# A minibinder against a RiboL-PSP-HEPN domain protein

A histidine sits midway along a helical face of the target, a RiboL-PSP-HEPN domain-containing protein from Gammaproteobacteria. Acidic and nonpolar side chains flank it, and an 80-residue minibinder lays its strands across them. All structures and effects described here are predictions from a structural model, and none has been verified by experiment.

Target sequence: MNYEDLTQEEFDVFVTGELTHRALALEDQVNAIISEYFIGNMNSKEDDFRRLILDRDGLTSQDKIEIVRAMIPIFGQSAKDSNLKKILNEVEKFKSLRNAMAHGQCRTDKADPLRLKLRMVTRSGKEKIFDITPDSHRNTIAEVDELIKRLTEARDCVCDY

Starting binder: MEELKKALKKFPEVSEELIDAIFSDGKINKAETKAHAGFLVTQYIIRLKYKDEDGKKMQHIMVVFILGDKAFLVSAPYEL

Changes always refer to the binder. Each mutant is built on the current lead, the best design so far, which is initially the starting binder.

## The central histidine and its acidic flanks

Once p.Met62Phe is made, the predicted interaction with the target is preserved. Met62, on strand 3, only grazes target His21, and Phe62 makes no lasting contact, so this position seems to contribute little. The change is not kept.

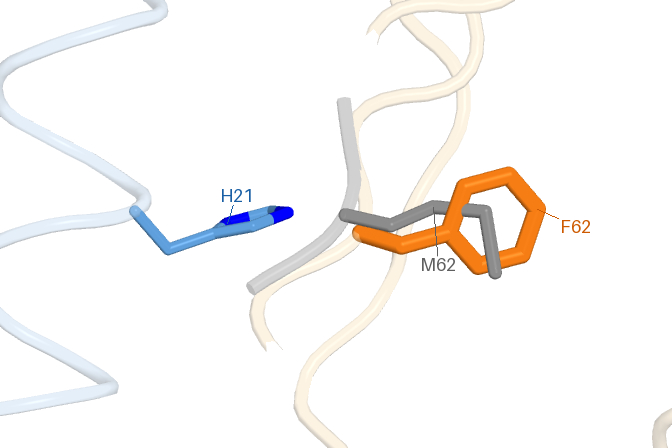
The p.Met62Phe change near target His21, with the old side chain gray, the new one orange and target residues blue. Throughout, dashed lines are the polar contacts of just the one model drawn; the text goes by what most predictions agree on, which may be fewer bonds.

Flag on p.Arg47His + p.Lys70Arg: a large predicted loss of affinity. Arg47, on strand 2, forms a salt bridge with target Asp28, which the shorter, mostly neutral histidine hardly reaches. On strand 4, Arg70 retains the lysine's bridge to target Glu10. The broken bridge is the likelier cause, though the changes are not separated. Both are dropped.

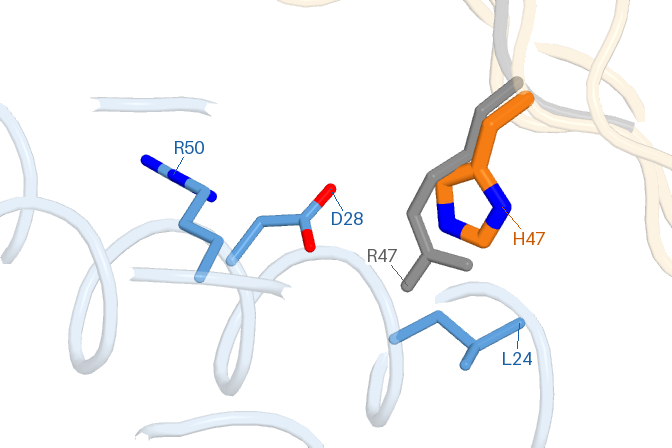
The p.Arg47His change with target Leu24, Asp28 and Arg50.

For p.Phe72Tyr, the computed effect on binding is unfavorable. The ring, on strand 4, still rests against target Glu10 and Phe14, and its new hydroxyl hydrogen-bonds to Glu10. Binder Val41, however, loses contact with target Val13. The bond may not repay the cost of partly burying a polar group, and Phe72 stays.

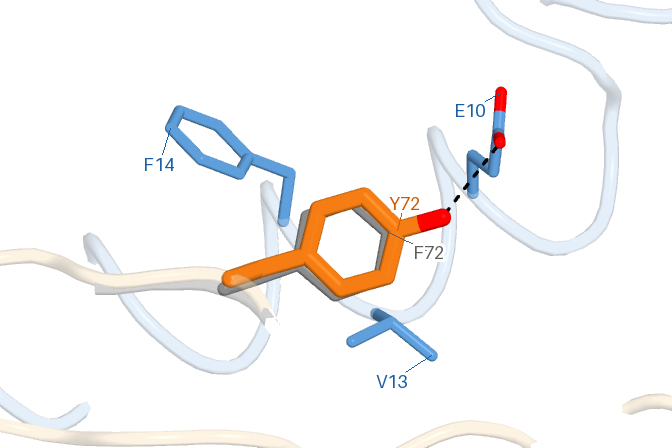
The p.Phe72Tyr change with target Glu10, Val13 and Phe14.

The p.Lys49Arg + p.Leu73Phe mutant's affinity is estimated to be lower than the current lead's. On strand 2, Arg49 keeps the salt bridge to target Asp47 but comes close to target Arg50, a possible source of repulsion. Position 73, on strand 4, only brushes target Phe14 with either side chain. Neither change is retained.

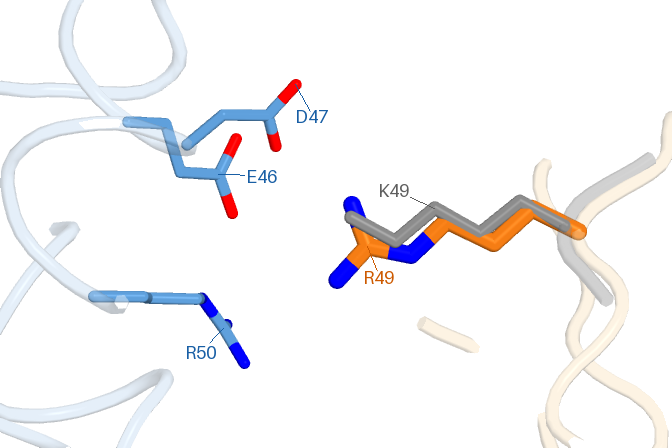
The p.Lys49Arg change with target Glu46, Asp47 and Arg50.

## The end of strand 4 and the strand 3 edge

The p.Glu79Arg mutant is predicted to bind more tightly than the current lead. Glu79, late in strand 4, places a negative charge beside target Asp156. Arginine turns this into a salt bridge, lies against target Thr152 and keeps the backbone hydrogen bond to target Gln29. Relief of the repulsion plausibly outweighs its own proximity to target Arg155. This mutant becomes the current lead.

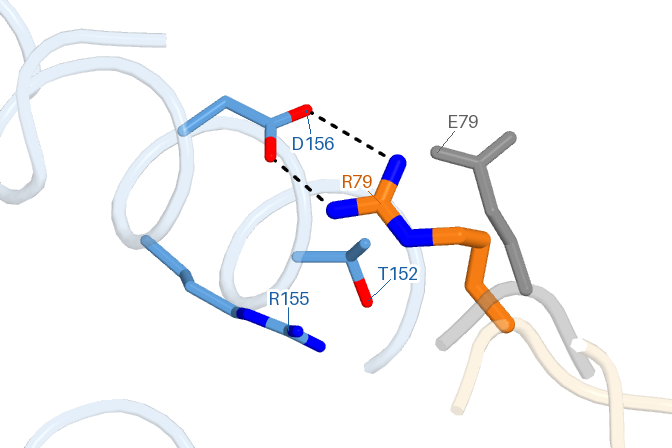
The p.Glu79Arg change with target Thr152, Arg155 and Asp156.

With p.Lys57Arg + p.Gln59Met, both on strand 3, predicted affinity decreases. Lys57 has no stable partner in the current lead, whereas Arg57 pairs with target Glu46. Methionine cannot replace the hydrogen bond from Gln59 to target Asp28, and binder Arg79 loses touch with target Thr152. Depriving Asp28 of a polar partner may be the cost. The pair is discarded.

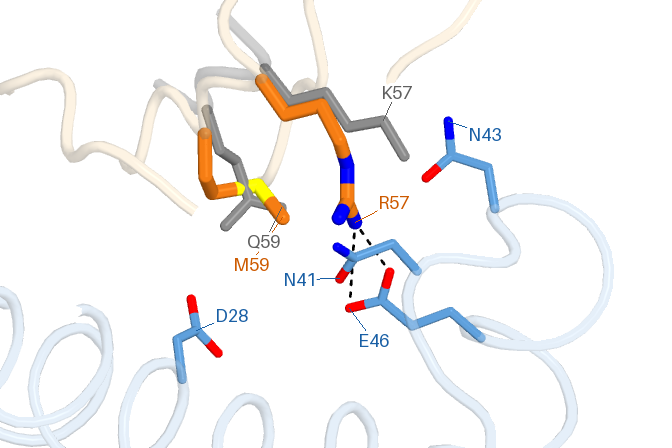
The p.Lys57Arg + p.Gln59Met changes with target Asp28, Asn41, Asn43 and Glu46.

Once p.Met62Leu + p.Arg79Lys is introduced, modelled binding remains much as in the current lead. Leu62 gives up a marginal contact with target His21. Lys79 reproduces the arginine's contacts, including the bridge to target Asp156, and also leans on target Arg155. Either basic side chain appears to fit, and the lead is unchanged.

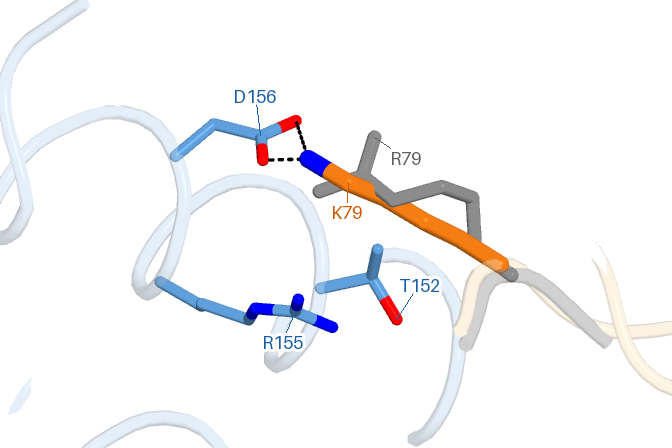
The p.Arg79Lys change with target Thr152, Arg155 and Asp156.

## The binding loop and the middle strands

Flag on p.His36Asn: probably no effect on predicted affinity. His36, in the loop after strand 1, hydrogen-bonds to target Asp12 and nestles among target Met101, Cys106 and Leu118. The smaller asparagine keeps the Asp12 bonds but loses Leu118 and a bond to the Met101 backbone. New hydrogen bonds from binder Ala37 (through its backbone) to target Asp12 and from binder Lys57 to target Asn43 may compensate. His36 stays for now.

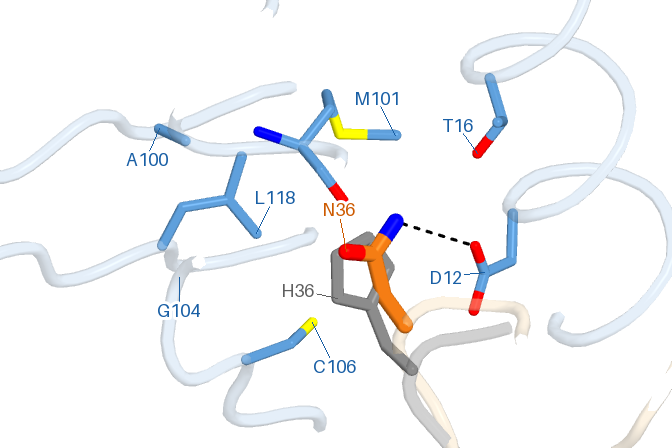
The p.His36Asn change with target Asp12, Thr16, Met101, Cys106 and Leu118 among the residues drawn.

For p.Lys57Arg + p.Phe65Gly, the computed effect on binding is neutral. Arg57 gains a hydrogen bond to target Asn41 and a salt bridge to Glu46. Further along strand 3, glycine abandons Phe65's contacts with target Val13, Thr16 and Gly17, while binder Phe72 picks up Val13. Gains may offset losses, or the ring may simply matter little. Neither change is carried forward.

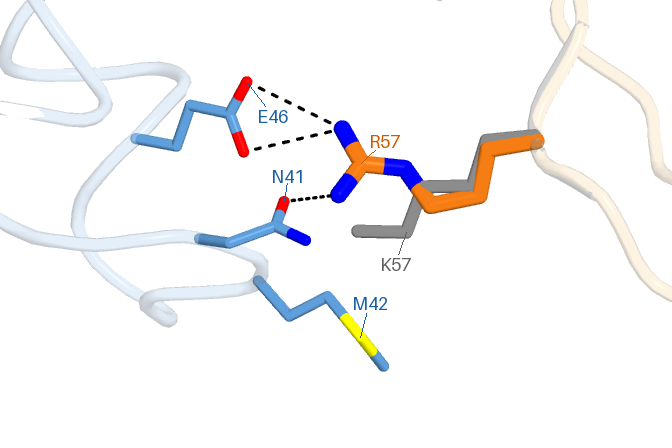
The p.Lys57Arg change with target Asn41, Met42 and Glu46.

The p.Arg47Ala mutant's affinity is estimated to fall below the current lead's. Alanine removes the salt bridge to target Asp28 and offers no contact in return. Made alone, this change supports the inference that position 47 needs a long, positive side chain. Arg47 remains.

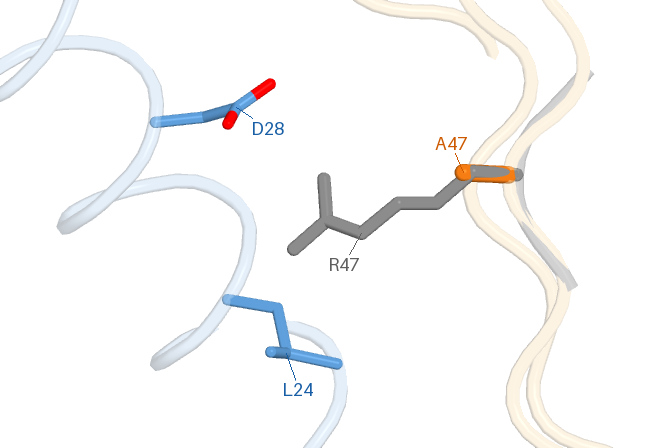
The p.Arg47Ala change with target Leu24 and Asp28.

The p.Ala35Met + p.Ala37Gln mutant is predicted to hold the target more tightly than the current lead. Both alanines make only glancing contacts. Met35, on strand 1, extends over target Asp12, Val13 and Thr16, while Gln37 in the loop lightly touches target Gln8, Glu9, Asp12, Thr108 and Leu116. Binder Phe72 also reaches Val13. Fuller coverage of the helix probably helps, though the credit cannot be divided. This is the new lead.

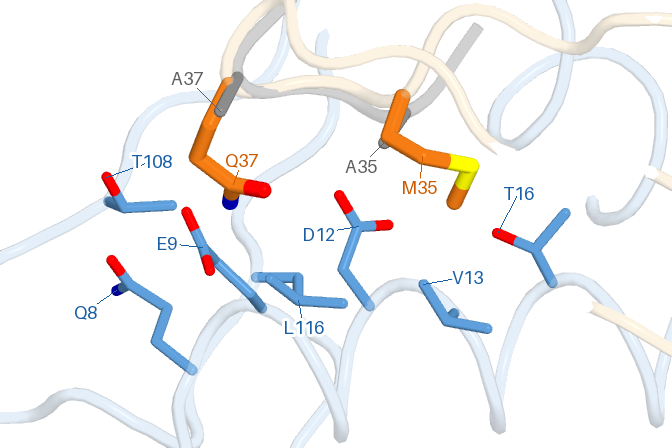
The p.Ala35Met + p.Ala37Gln changes with target Gln8, Glu9, Asp12, Val13, Thr16, Thr108 and Leu116.

With p.Thr33Val + p.His36Asn + p.Val74Thr, affinity is expected to increase. Position 33, on strand 1, has no steady contact before or after. Asn36 loses the histidine's bond to the target Met101 backbone but hydrogen-bonds to both Asp12 and Thr16, this time retaining Leu118. Binder Gln37 gains hydrogen bonds to Asp12 and the target Gln8 backbone. On strand 4, Thr74 keeps target Glu18 and His21 but releases Phe14 and Gly17.

The richer polar network is a plausible explanation, but p.His36Asn alone was neutral in an earlier lead, so no single change earns the credit. All three pass into the current lead.

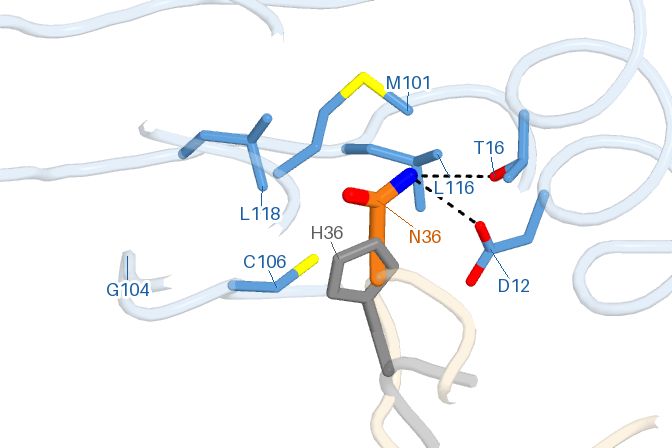
The p.His36Asn change with target Asp12, Thr16, Met101, Cys106 and Leu118 among the residues drawn.

## Around target Asp28 and Asp156

Once p.Ile45Thr + p.Arg47Glu + p.Gln59Lys is made, the predicted interaction is severely undermined. On strand 2, Thr45 loses most of the isoleucine's hydrophobic contact with target Leu24, and Glu47 sets a negative charge beside target Asp28. Lys59 trades a hydrogen bond for a salt bridge to Asp28, apparently too little to compensate. Binder Gln37 and Phe39 also loosen against target Asp12. The charge reversal is a likely contributor, and all three changes are dropped.

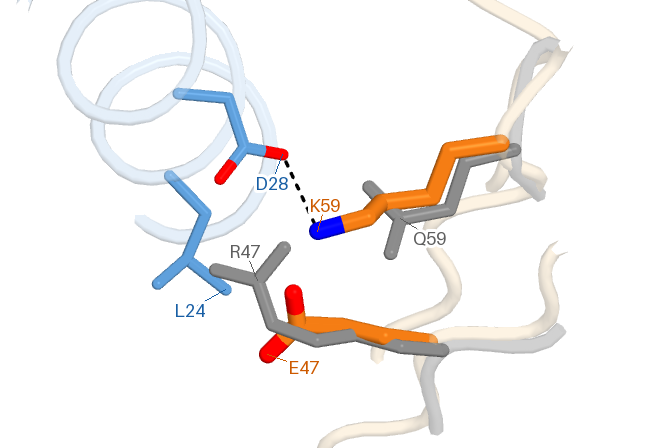
The p.Arg47Glu + p.Gln59Lys changes with target Leu24 and Asp28.

Flag on p.Arg79Gln: little predicted shift in affinity. Glutamine keeps the contacts with target Gln29 and Thr152, hydrogen-bonds to Asp156 in place of the salt bridge, and avoids the like-charge approach to Arg155. The earlier gain here may therefore owe more to removing glutamate than to adding a positive charge. Arg79 stays.

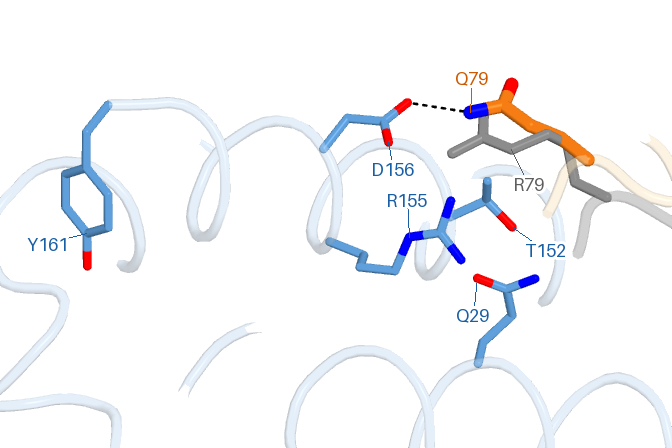
The p.Arg79Gln change with target Gln29, Thr152, Arg155, Asp156 and Tyr161.

## Along the target helix from Gln8 to Gly17

For p.Gln37Tyr + p.Leu67Lys, the model predicts no appreciable effect on binding. Tyr37 keeps the backbone bond to target Asp12 and lies against Gln8, Thr108 and Leu116, exchanging the glutamine's other hydrogen bonds for one to the target Pro113 backbone. On strand 3, Lys67 turns a faint contact with target Glu9 into a salt bridge. Binder Phe72 gains target Gly17 and loses Glu10. These trades seem to balance, and neither change is adopted.

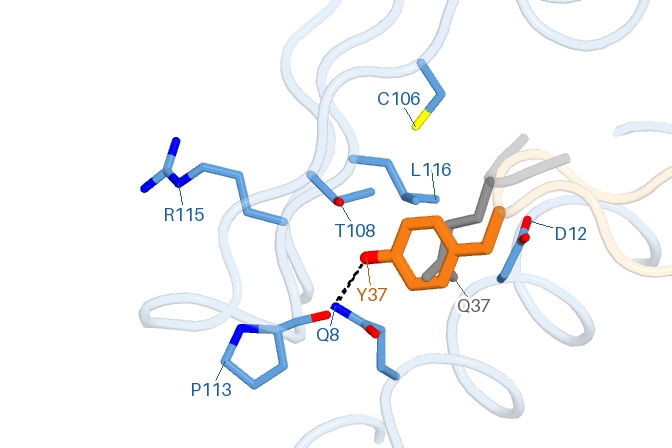
The p.Gln37Tyr change with target Gln8, Asp12, Thr108, Pro113 and Leu116 among the residues drawn.

The p.Phe65Met mutant's affinity is estimated to be close to the current lead's. Methionine covers the same target residues, Val13, Thr16 and Gly17, and binder Leu67 gains contact with Val13. An aromatic ring seems unnecessary here, consistent with the glycine mutant. The lead keeps Phe65.

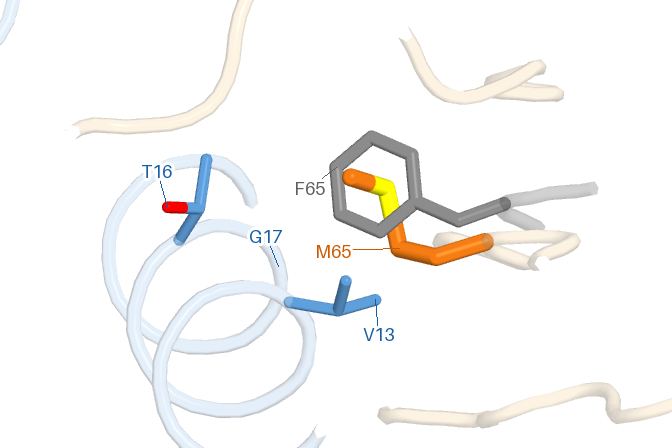
The p.Phe65Met change with target Val13, Thr16 and Gly17.

The p.Lys70Leu mutant is predicted to bind far less tightly than the current lead. Leucine still touches target Glu10 but cannot pair with its charge. Binder Met35 also loses target Val13 and Thr16, and Asn36 loses its backbone bond to Asp12, despite a few new contacts elsewhere. The salt bridge may help hold this end of the binder in register. Lys70 stays.

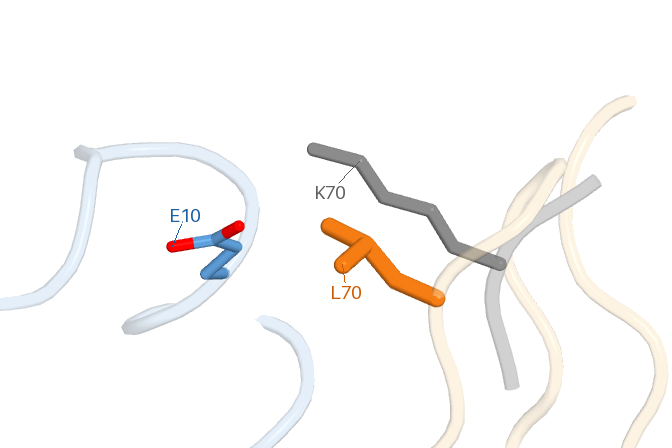
The p.Lys70Leu change with target Glu10.

## What the target wants

The best design carries p.Thr33Val + p.Ala35Met + p.His36Asn + p.Ala37Gln + p.Val74Thr + p.Glu79Arg. It is predicted to bind far better than the starting binder, with a confidently modelled interface.

Final binder: MEELKKALKKFPEVSEELIDAIFSDGKINKAEVKMNQGFLVTQYIIRLKYKDEDGKKMQHIMVVFILGDKAFLTSAPYRL

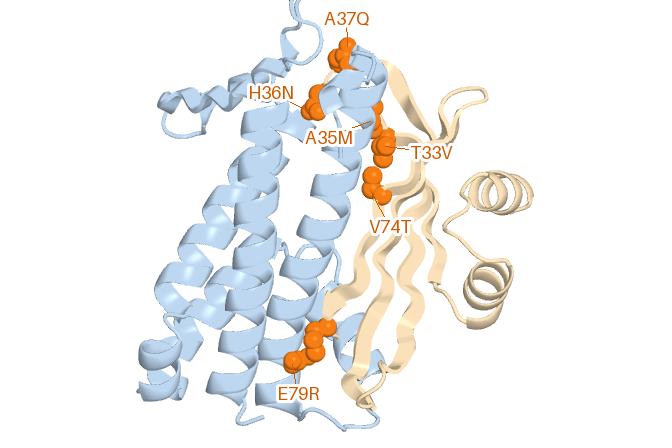
The final complex, with the target pale blue, the binder pale orange and side chains that differ from the start as orange spheres.

The predictions favor positive side chains facing two target acids: binder Arg47 at Asp28, assisted by Gln59, and binder Lys70 at Glu10. At binder position 79, arginine, lysine and glutamine all appear to suit target Asp156. Around target Asp12, the favored combination is Met35 for surface coverage with Asn36 and Gln37 for hydrogen bonding.

Between these polar sites, the modelled interface is largely nonpolar. Binder Phe39 and Phe72 cover target Val13, with Phe72 also on Phe14, and binder Ile45 meets target Leu24. Binder Ile61, Val63, Thr74 and Tyr78 surround target His21, although the roles of Phe39, Ile61, Val63 and Tyr78 are untested by substitution. Positions 62 and 65 appear tolerant.

The predictions argue against acidic side chains facing target Asp28 or Asp156, against removing the charge at binder position 47 or 70, and against adding a hydroxyl to Phe72.